Student: The target is the UPF0102 protein GCM10007392_12140 from Saccharospirillum, and the binder is a nanobody, with each chain numbered sequentially.

Target sequence: MVWRPTKGQAAETLAEQWCVQQGWSPITRNFRVKGGEIDLICLDDNTLVFIEVRQRRSERYGGAGASITAAKQRKLIIAAQQFLQGHREHASRPARFDVITLGRDDDLNWIKSAFTAG

Starting design: QVQLQESGGGLVQAGGSLRLSCAASGSTFRIIGMGWYRQAPGKEREFVAAIFSDGYREYRDSVKGRFTISRDNAKNTVYLQMNSLKPEDTAVYYCAAIVFRGGGFRNYWGQGTQVTVSS

Predicted complex (target, then binder):
Amino acid sequence: MVWRPTKGQAAETLAEQWCVQQGWSPITRNFRVKGGEIDLICLDDNTLVFIEVRQRRSERYGGAGASITAAKQRKLIIAAQQFLQGHREHASRPARFDVITLGRDDDLNWIKSAFTAG
Amino acid sequence: QVQLQESGGGLVQAGGSLRLSCAASGSTFRIIGMGWYRQAPGKEREFVAAIFSDGYREYRDSVKGRFTISRDNAKNTVYLQMNSLKPEDTAVYYCAAIVFRGGGFRNYWGQGTQVTVSS
């Protein structure tokens, strides 16, 4: 923990580096609109990946490290839709929401499609 | 696939009211949210209001208290009641739906309906 930045910017940098290692192409960080923000946006082949980057403060979780509240999900959905409105080249792409959780010592957990309706 | 069809736009004087409708058809059972965006000439499309499957409603701050979003689940239709309209509300209003399925989601957009508010 102490030998790496634990601030949100450091976590987003580590998450982006991980995404590049998966062969994804970074598009933007910290896309902000009124009512919401997306930490990281990448392209995985033809699919847009909207990524929430989270940090765990300890190893003790009751599943909270993977879950995103309904309120947060709604904000992410609105922000993603606004991104698509401003980026016509991406508007028809399939999309998903992923979570990357960073723990101590660069421990990284990836949850693909972290919230779905089906 | 999901198709969205807007209706209810038109010309109205400032202070007046309009009610927009958006009917969804096709594979609608996985729609988790529907809403409205608007685009004025020369501007980017902006969020107006949304209603989610759990009943939660979200509004752009500038329309709170004037606009009300609602839905009729039996008809797969959402409505935007627009009261106390101002000239700055003039825009093309687009219906949007988000459908979650499998490992991802899709966005669907309607063709838009013009709202013009004269001073």

How does this design sit on the target?

Tutor: All the structures and outcomes here are computed predictions, and none is an assay result. The nanobody lies along a target helix running through R74, I77, I78, Q81 and Q85. In its CDR2 loop, F52 and Y56 rest against that helix and D54 forms a salt bridge with R74, while framework Y37 hydrogen-bonds to Q81. CDR3 reaches the neighbouring strand and loop, placing F100 and F105 against target F97 and nearby residues.

Student: Each variant is compared with the best design so far, the template. What does F105V in the binder's CDR3 do?

Tutor: It gives a far poorer predicted binder. F105 lies against target F50, A95, R96 and F97, and its backbone hydrogen-bonds to that of A95. With valine, no reliable pose emerges. A short, branched side chain probably cannot cover the surface that the ring does.

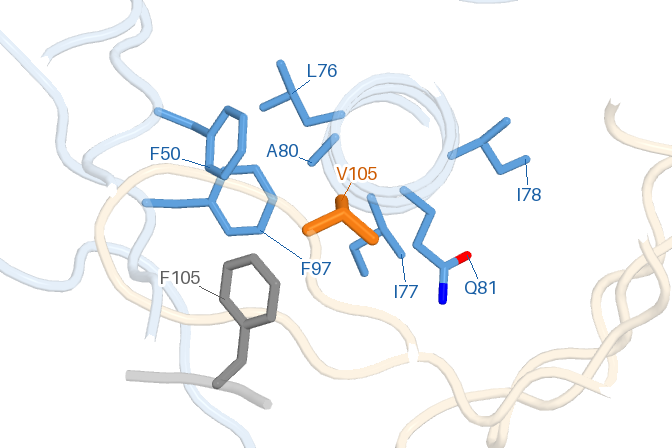
F105V is overlaid on the template's pose near target F50, I77 and F97, with the old side chain gray, the new one orange and target residues blue. Only one of the repeated predictions is pictured each time, with dashes for its possible hydrogen bonds; a bond that most other predictions lack is treated as absent in the text.

Student: What about R106I, next along the loop?

Tutor: The modelled interface deteriorates sharply. R106 only grazes target S92 and P94, yet the isoleucine variant cannot be placed with confidence. Such faint contacts do not explain so large a loss.

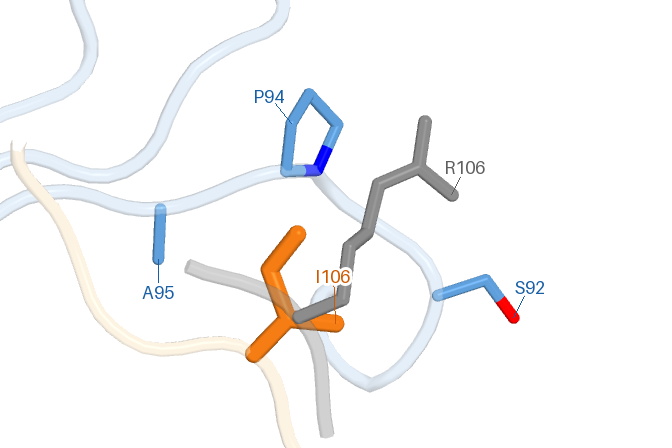
R106I is overlaid on the template's pose beside target S92, P94 and A95.

Student: And isoleucine one position earlier, F105I?

Tutor: Predicted binding is much worse, so the starting design remains the template. The ring's contacts with the target strand give way to an uncertain pose. Isoleucine is larger than valine and still hydrophobic, which suggests that this site needs the reach or flatness of phenylalanine.

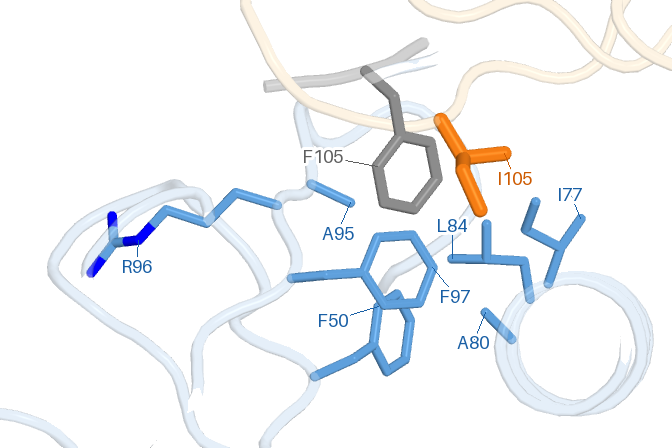
F105I is shown among target F50, A95, R96 and F97.

Student: How does R106Y fare?

Tutor: The modelled interface improves greatly, and this variant becomes the template. Where arginine only brushed the target loop, tyrosine settles against P94, and aromatic rings often pair well with proline. Binder F105 also gains contact with target T116.

There are costs: binder R45 loses its hydrogen bond to target Q85, and target K34 loses its salt bridge with binder D61 and ends up near the similarly charged binder R60. The new packing seems to outweigh them.

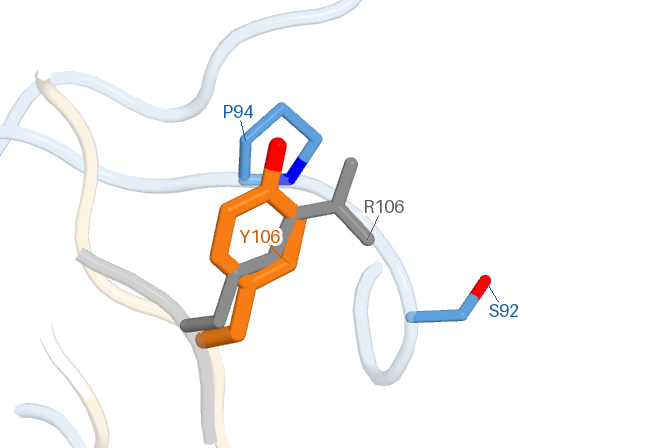
R106Y is shown beside target S92 and P94.

Student: From that template, what happens with Y106L?

Tutor: The result is a much poorer predicted binder. Tyrosine has a defined place on target P94, whereas leucine yields no dependable pose. Both leucine and isoleucine fare badly here, so hydrophobicity alone seems insufficient. A flat group may matter, which tyrosine offers in its ring and arginine in its tip.

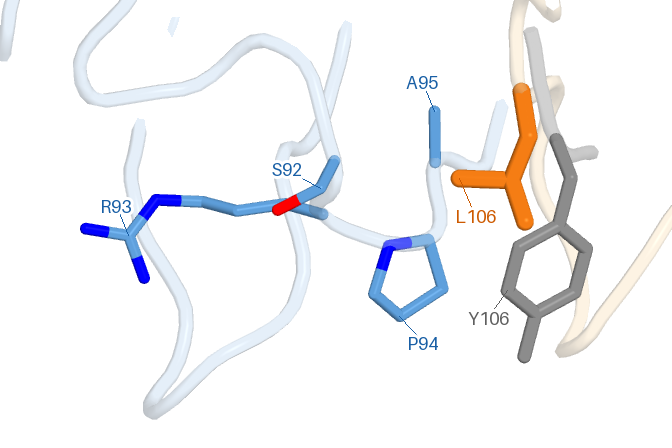
Y106L is overlaid on the template's pose near target S92, R93, P94 and A95.

Student: What does F105I do with Y106 in place?

Tutor: The modelled interface deteriorates. This time the pose holds, and I105 keeps the backbone hydrogen bond to target A95 and the contact with F97. It loses the ring's packing against A95, F115 and T116, which points to side-chain coverage as phenylalanine's advantage.

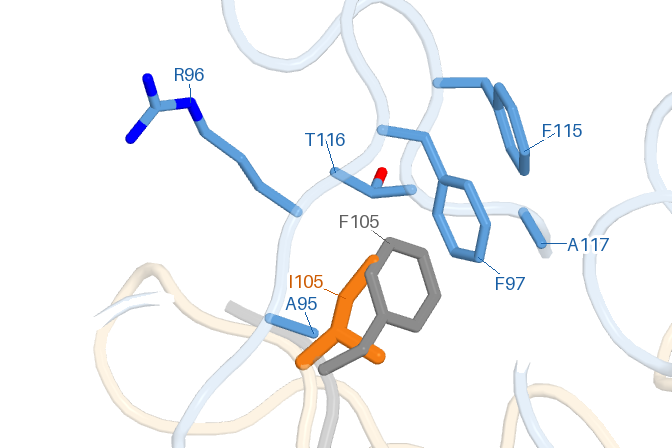
F105I is shown with target A95, F97, F115 and T116.

Student: Over in CDR2, what is the effect of D54K?

Tutor: Predicted binding falls steeply. The negative D54 pairs with target R74, and lysine would put a positive charge there instead. The nanobody adopts a different pose, with K54 against target R29, itself positive. Turning an attraction into a repulsion plausibly unsettles the original arrangement.

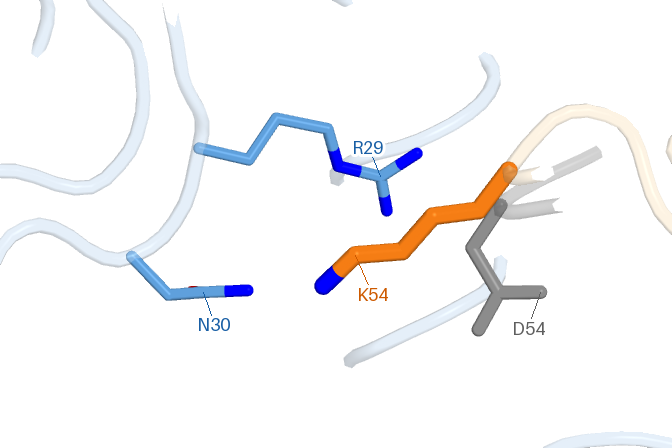
D54K is shown near target R29 and N30, with the old binder overlaid on the new pose.

Student: How about F100L in CDR3?

Tutor: That variant is a poorer predicted binder. In the template, F100 touches target T116 and A117, while leucine touches F115 and A117. Nearby, binder F105 loses target T116 and binder Y106 loses P94. The framework's bonds to target Q85 and K34 return, but apparently do not make up for the looser CDR3 packing.

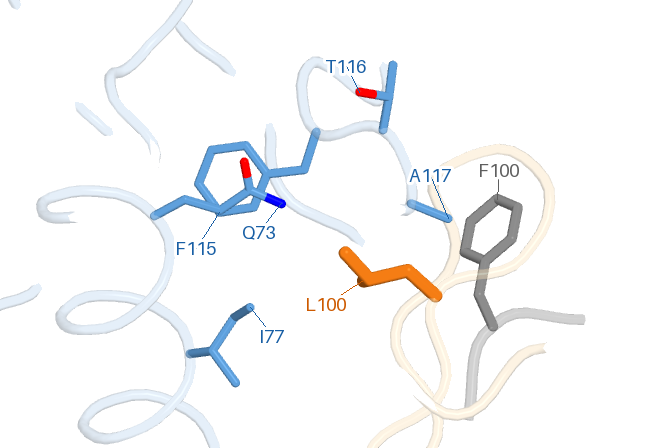
F100L is shown with target F115, T116 and A117.

Student: And R30S in CDR1?

Tutor: The modelled interface deteriorates badly. Binder R30 reaches target A117, whereas the short serine makes no lasting contact. Again F105 and Y106 lose their hold on target T116 and P94, despite gains along the helix at Q81, Q82 and Q85. The long arginine may help keep this side of the nanobody seated.

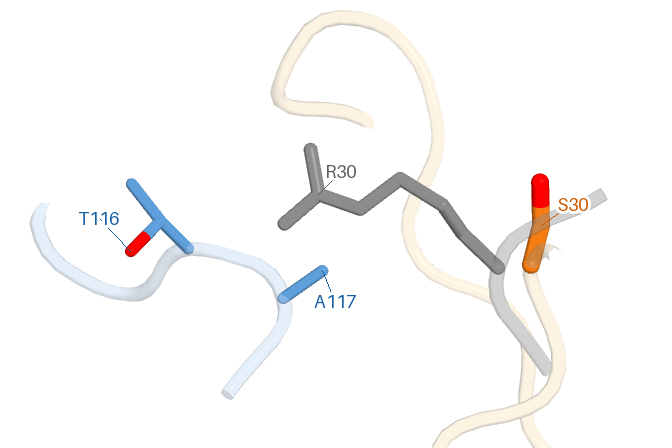
R30S is shown near target T116 and A117.

Student: What comes of I98F, near the start of CDR3?

Tutor: It is a better predicted binder, and F98 joins Y106 in the template. Isoleucine contacts only target I77. Phenylalanine keeps that contact and extends to Q81 and F97, so the ring appears to fill space between the target's helix and strand.

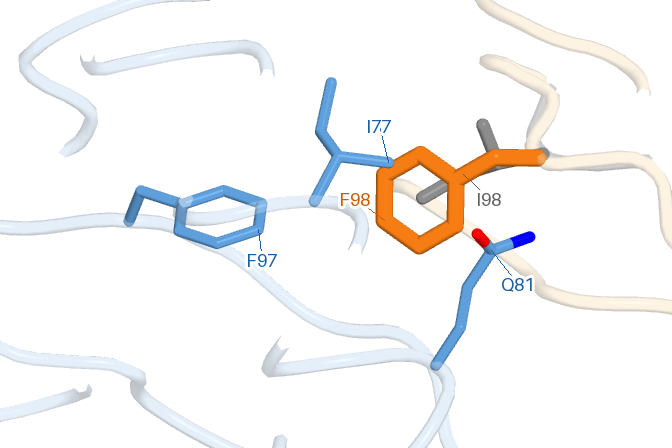
I98F is shown among target I77, Q81 and F97.

Student: What does the replacement D54Q do?

Tutor: Predicted binding suffers heavily. Glutamine cannot reproduce aspartate's salt bridge with target R74, and the variant has no convincing pose. Since neutral and positive replacements both do badly, the negative charge itself probably matters, although both are also longer than aspartate.

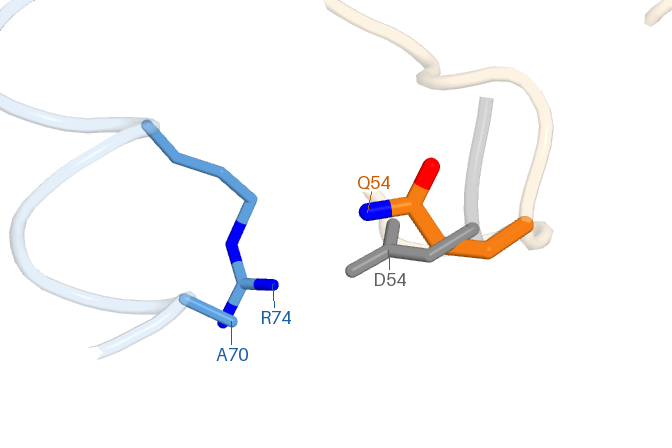
D54Q is overlaid on the template's pose near target A70 and R74.

Student: How does F98W compare with the template?

Tutor: It is a poorer predicted binder. Tryptophan retains the contacts with target I77, Q81 and F97 and adds A80, L84 and A95, so the contacts alone do not explain the decline. Perhaps isoleucine underfills this space and tryptophan crowds it. Touching more residues need not mean fitting better.

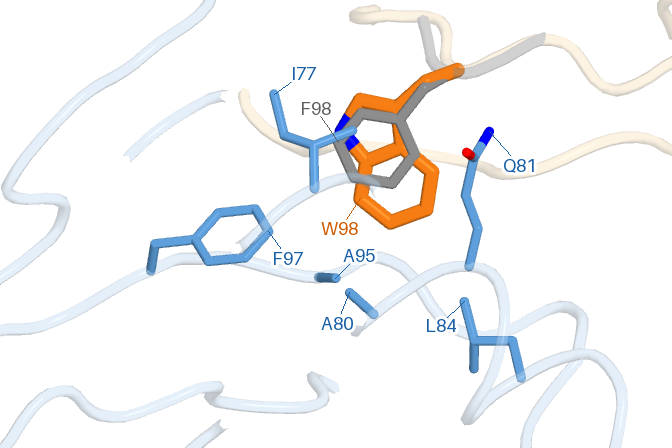
F98W is shown among target I77, A80, Q81, L84, A95 and F97.

Student: And F52W in CDR2?

Tutor: Here the modelled interface deteriorates severely. F52 lies across target R74, I77 and I78, but with tryptophan the nanobody's placement becomes uncertain. The larger double ring may be too bulky to sit against that stretch of helix.

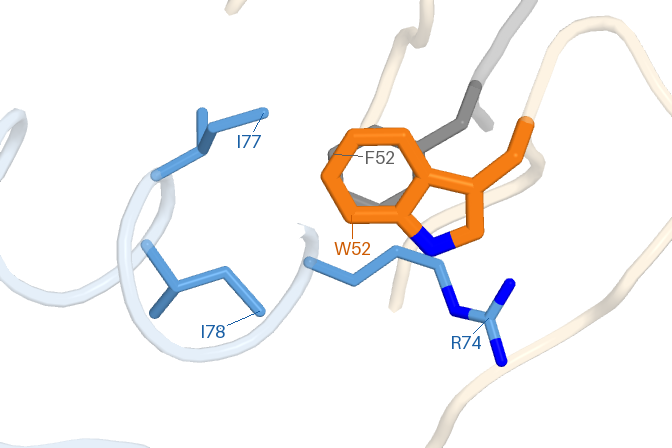
F52W is shown with target R74, I77 and I78.

Student: What happens with G33L in CDR1?

Tutor: The modelled interface improves, and L33 is carried into the template. Glycine has no side chain and makes no consistent contact, while leucine reaches target I77, I78 and Q81. It probably fills a gap over the helix's hydrophobic face. Other binder residues gain contacts too: I32 with target I77, Y37 with Q85 and F47 with Q82.

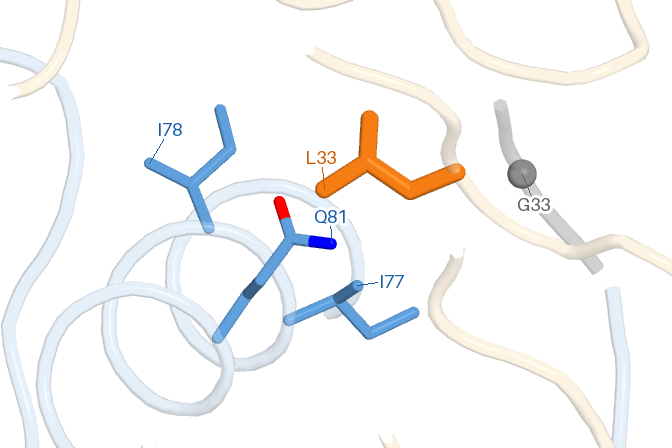
G33L is shown beside target I77, I78 and Q81.

Student: What about A96Q, at the base of the binder's CDR3?

Tutor: Predicted binding weakens. Alanine only skims target Q81, and glutamine both presses against it and hydrogen-bonds to it. However, binder L33 loses target I77 and I78, and binder E58 loses a salt bridge with target K34. The longer side chain may win its hydrogen bond by displacing more useful contacts.

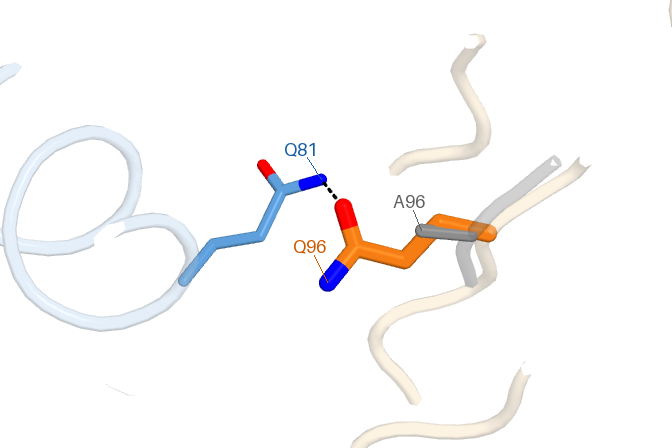
A96Q is shown next to target Q81.

Student: And how does L33N turn out?

Tutor: The modelled interface deteriorates, so leucine stays. Asparagine trades the packing on target I77, I78 and Q81 for a hydrogen bond to Q81. Binder Y37 loses its own hydrogen bond and packing there, and binder F98 loses target L84. The polar side chain seems to compete with Y37 while leaving the isoleucines less well covered.

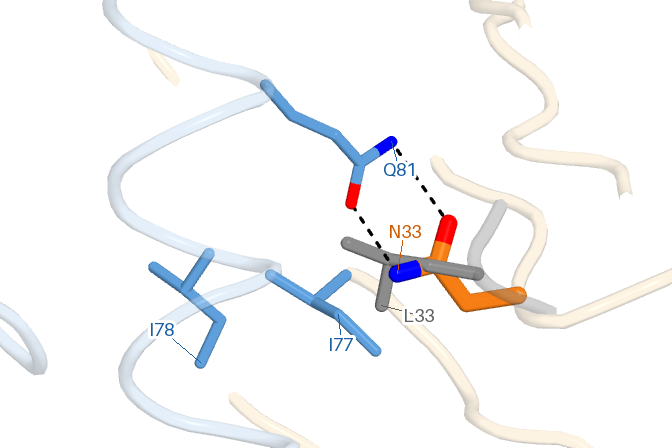
L33N is shown beside target I77, I78 and Q81.

Student: Which design comes out best overall?

Tutor: The one carrying G33L, I98F and R106Y. It is a far better predicted binder than the starting design, and its interface is modelled with confidence.

Final design: QVQLQESGGGLVQAGGSLRLSCAASGSTFRIILMGWYRQAPGKEREFVAAIFSDGYREYRDSVKGRFTISRDNAKNTVYLQMNSLKPEDTAVYYCAAFVFRGGGFYNYWGQGTQVTVSS

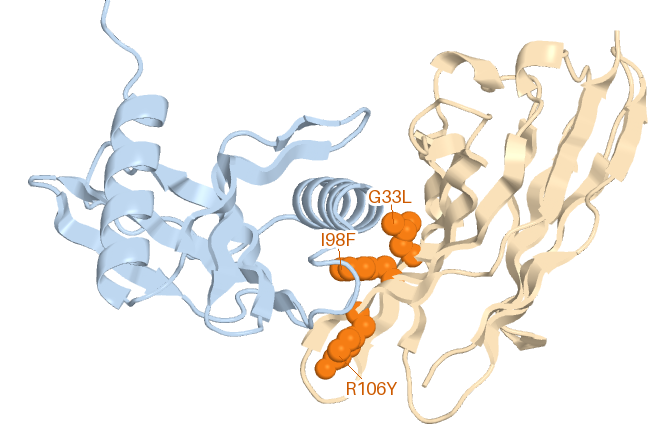
The whole final complex is shown with the target pale blue, the binder pale orange and the side chains from G33L, I98F and R106Y as orange spheres.

Student: So what does this target want from a binder?

Tutor: The predictions favor well-fitted hydrophobic cover for the helix around target I77 and I78: leucine at binder position 33 and phenylalanine at 52 and 98, with F98 bridging to target F97. Along the adjoining strand and loops they favor aromatic rings in CDR3, with F100 on target T116 and A117, F105 on A95 and F97, and Y106 on P94. The long binder R30 is also preferred over serine beside target A117.

Among polar contacts, they favor the negative D54 facing target R74, and the best design keeps hydrogen bonds from binder Y37 and N107 to target Q81. They argue against aliphatic replacements for the rings at binder positions 100, 105 and 106, tryptophan at 52 or 98, and removing or reversing the charge at 54. They also disfavor amide side chains at 33 or 96 that gain a hydrogen bond to Q81 at the expense of existing packing.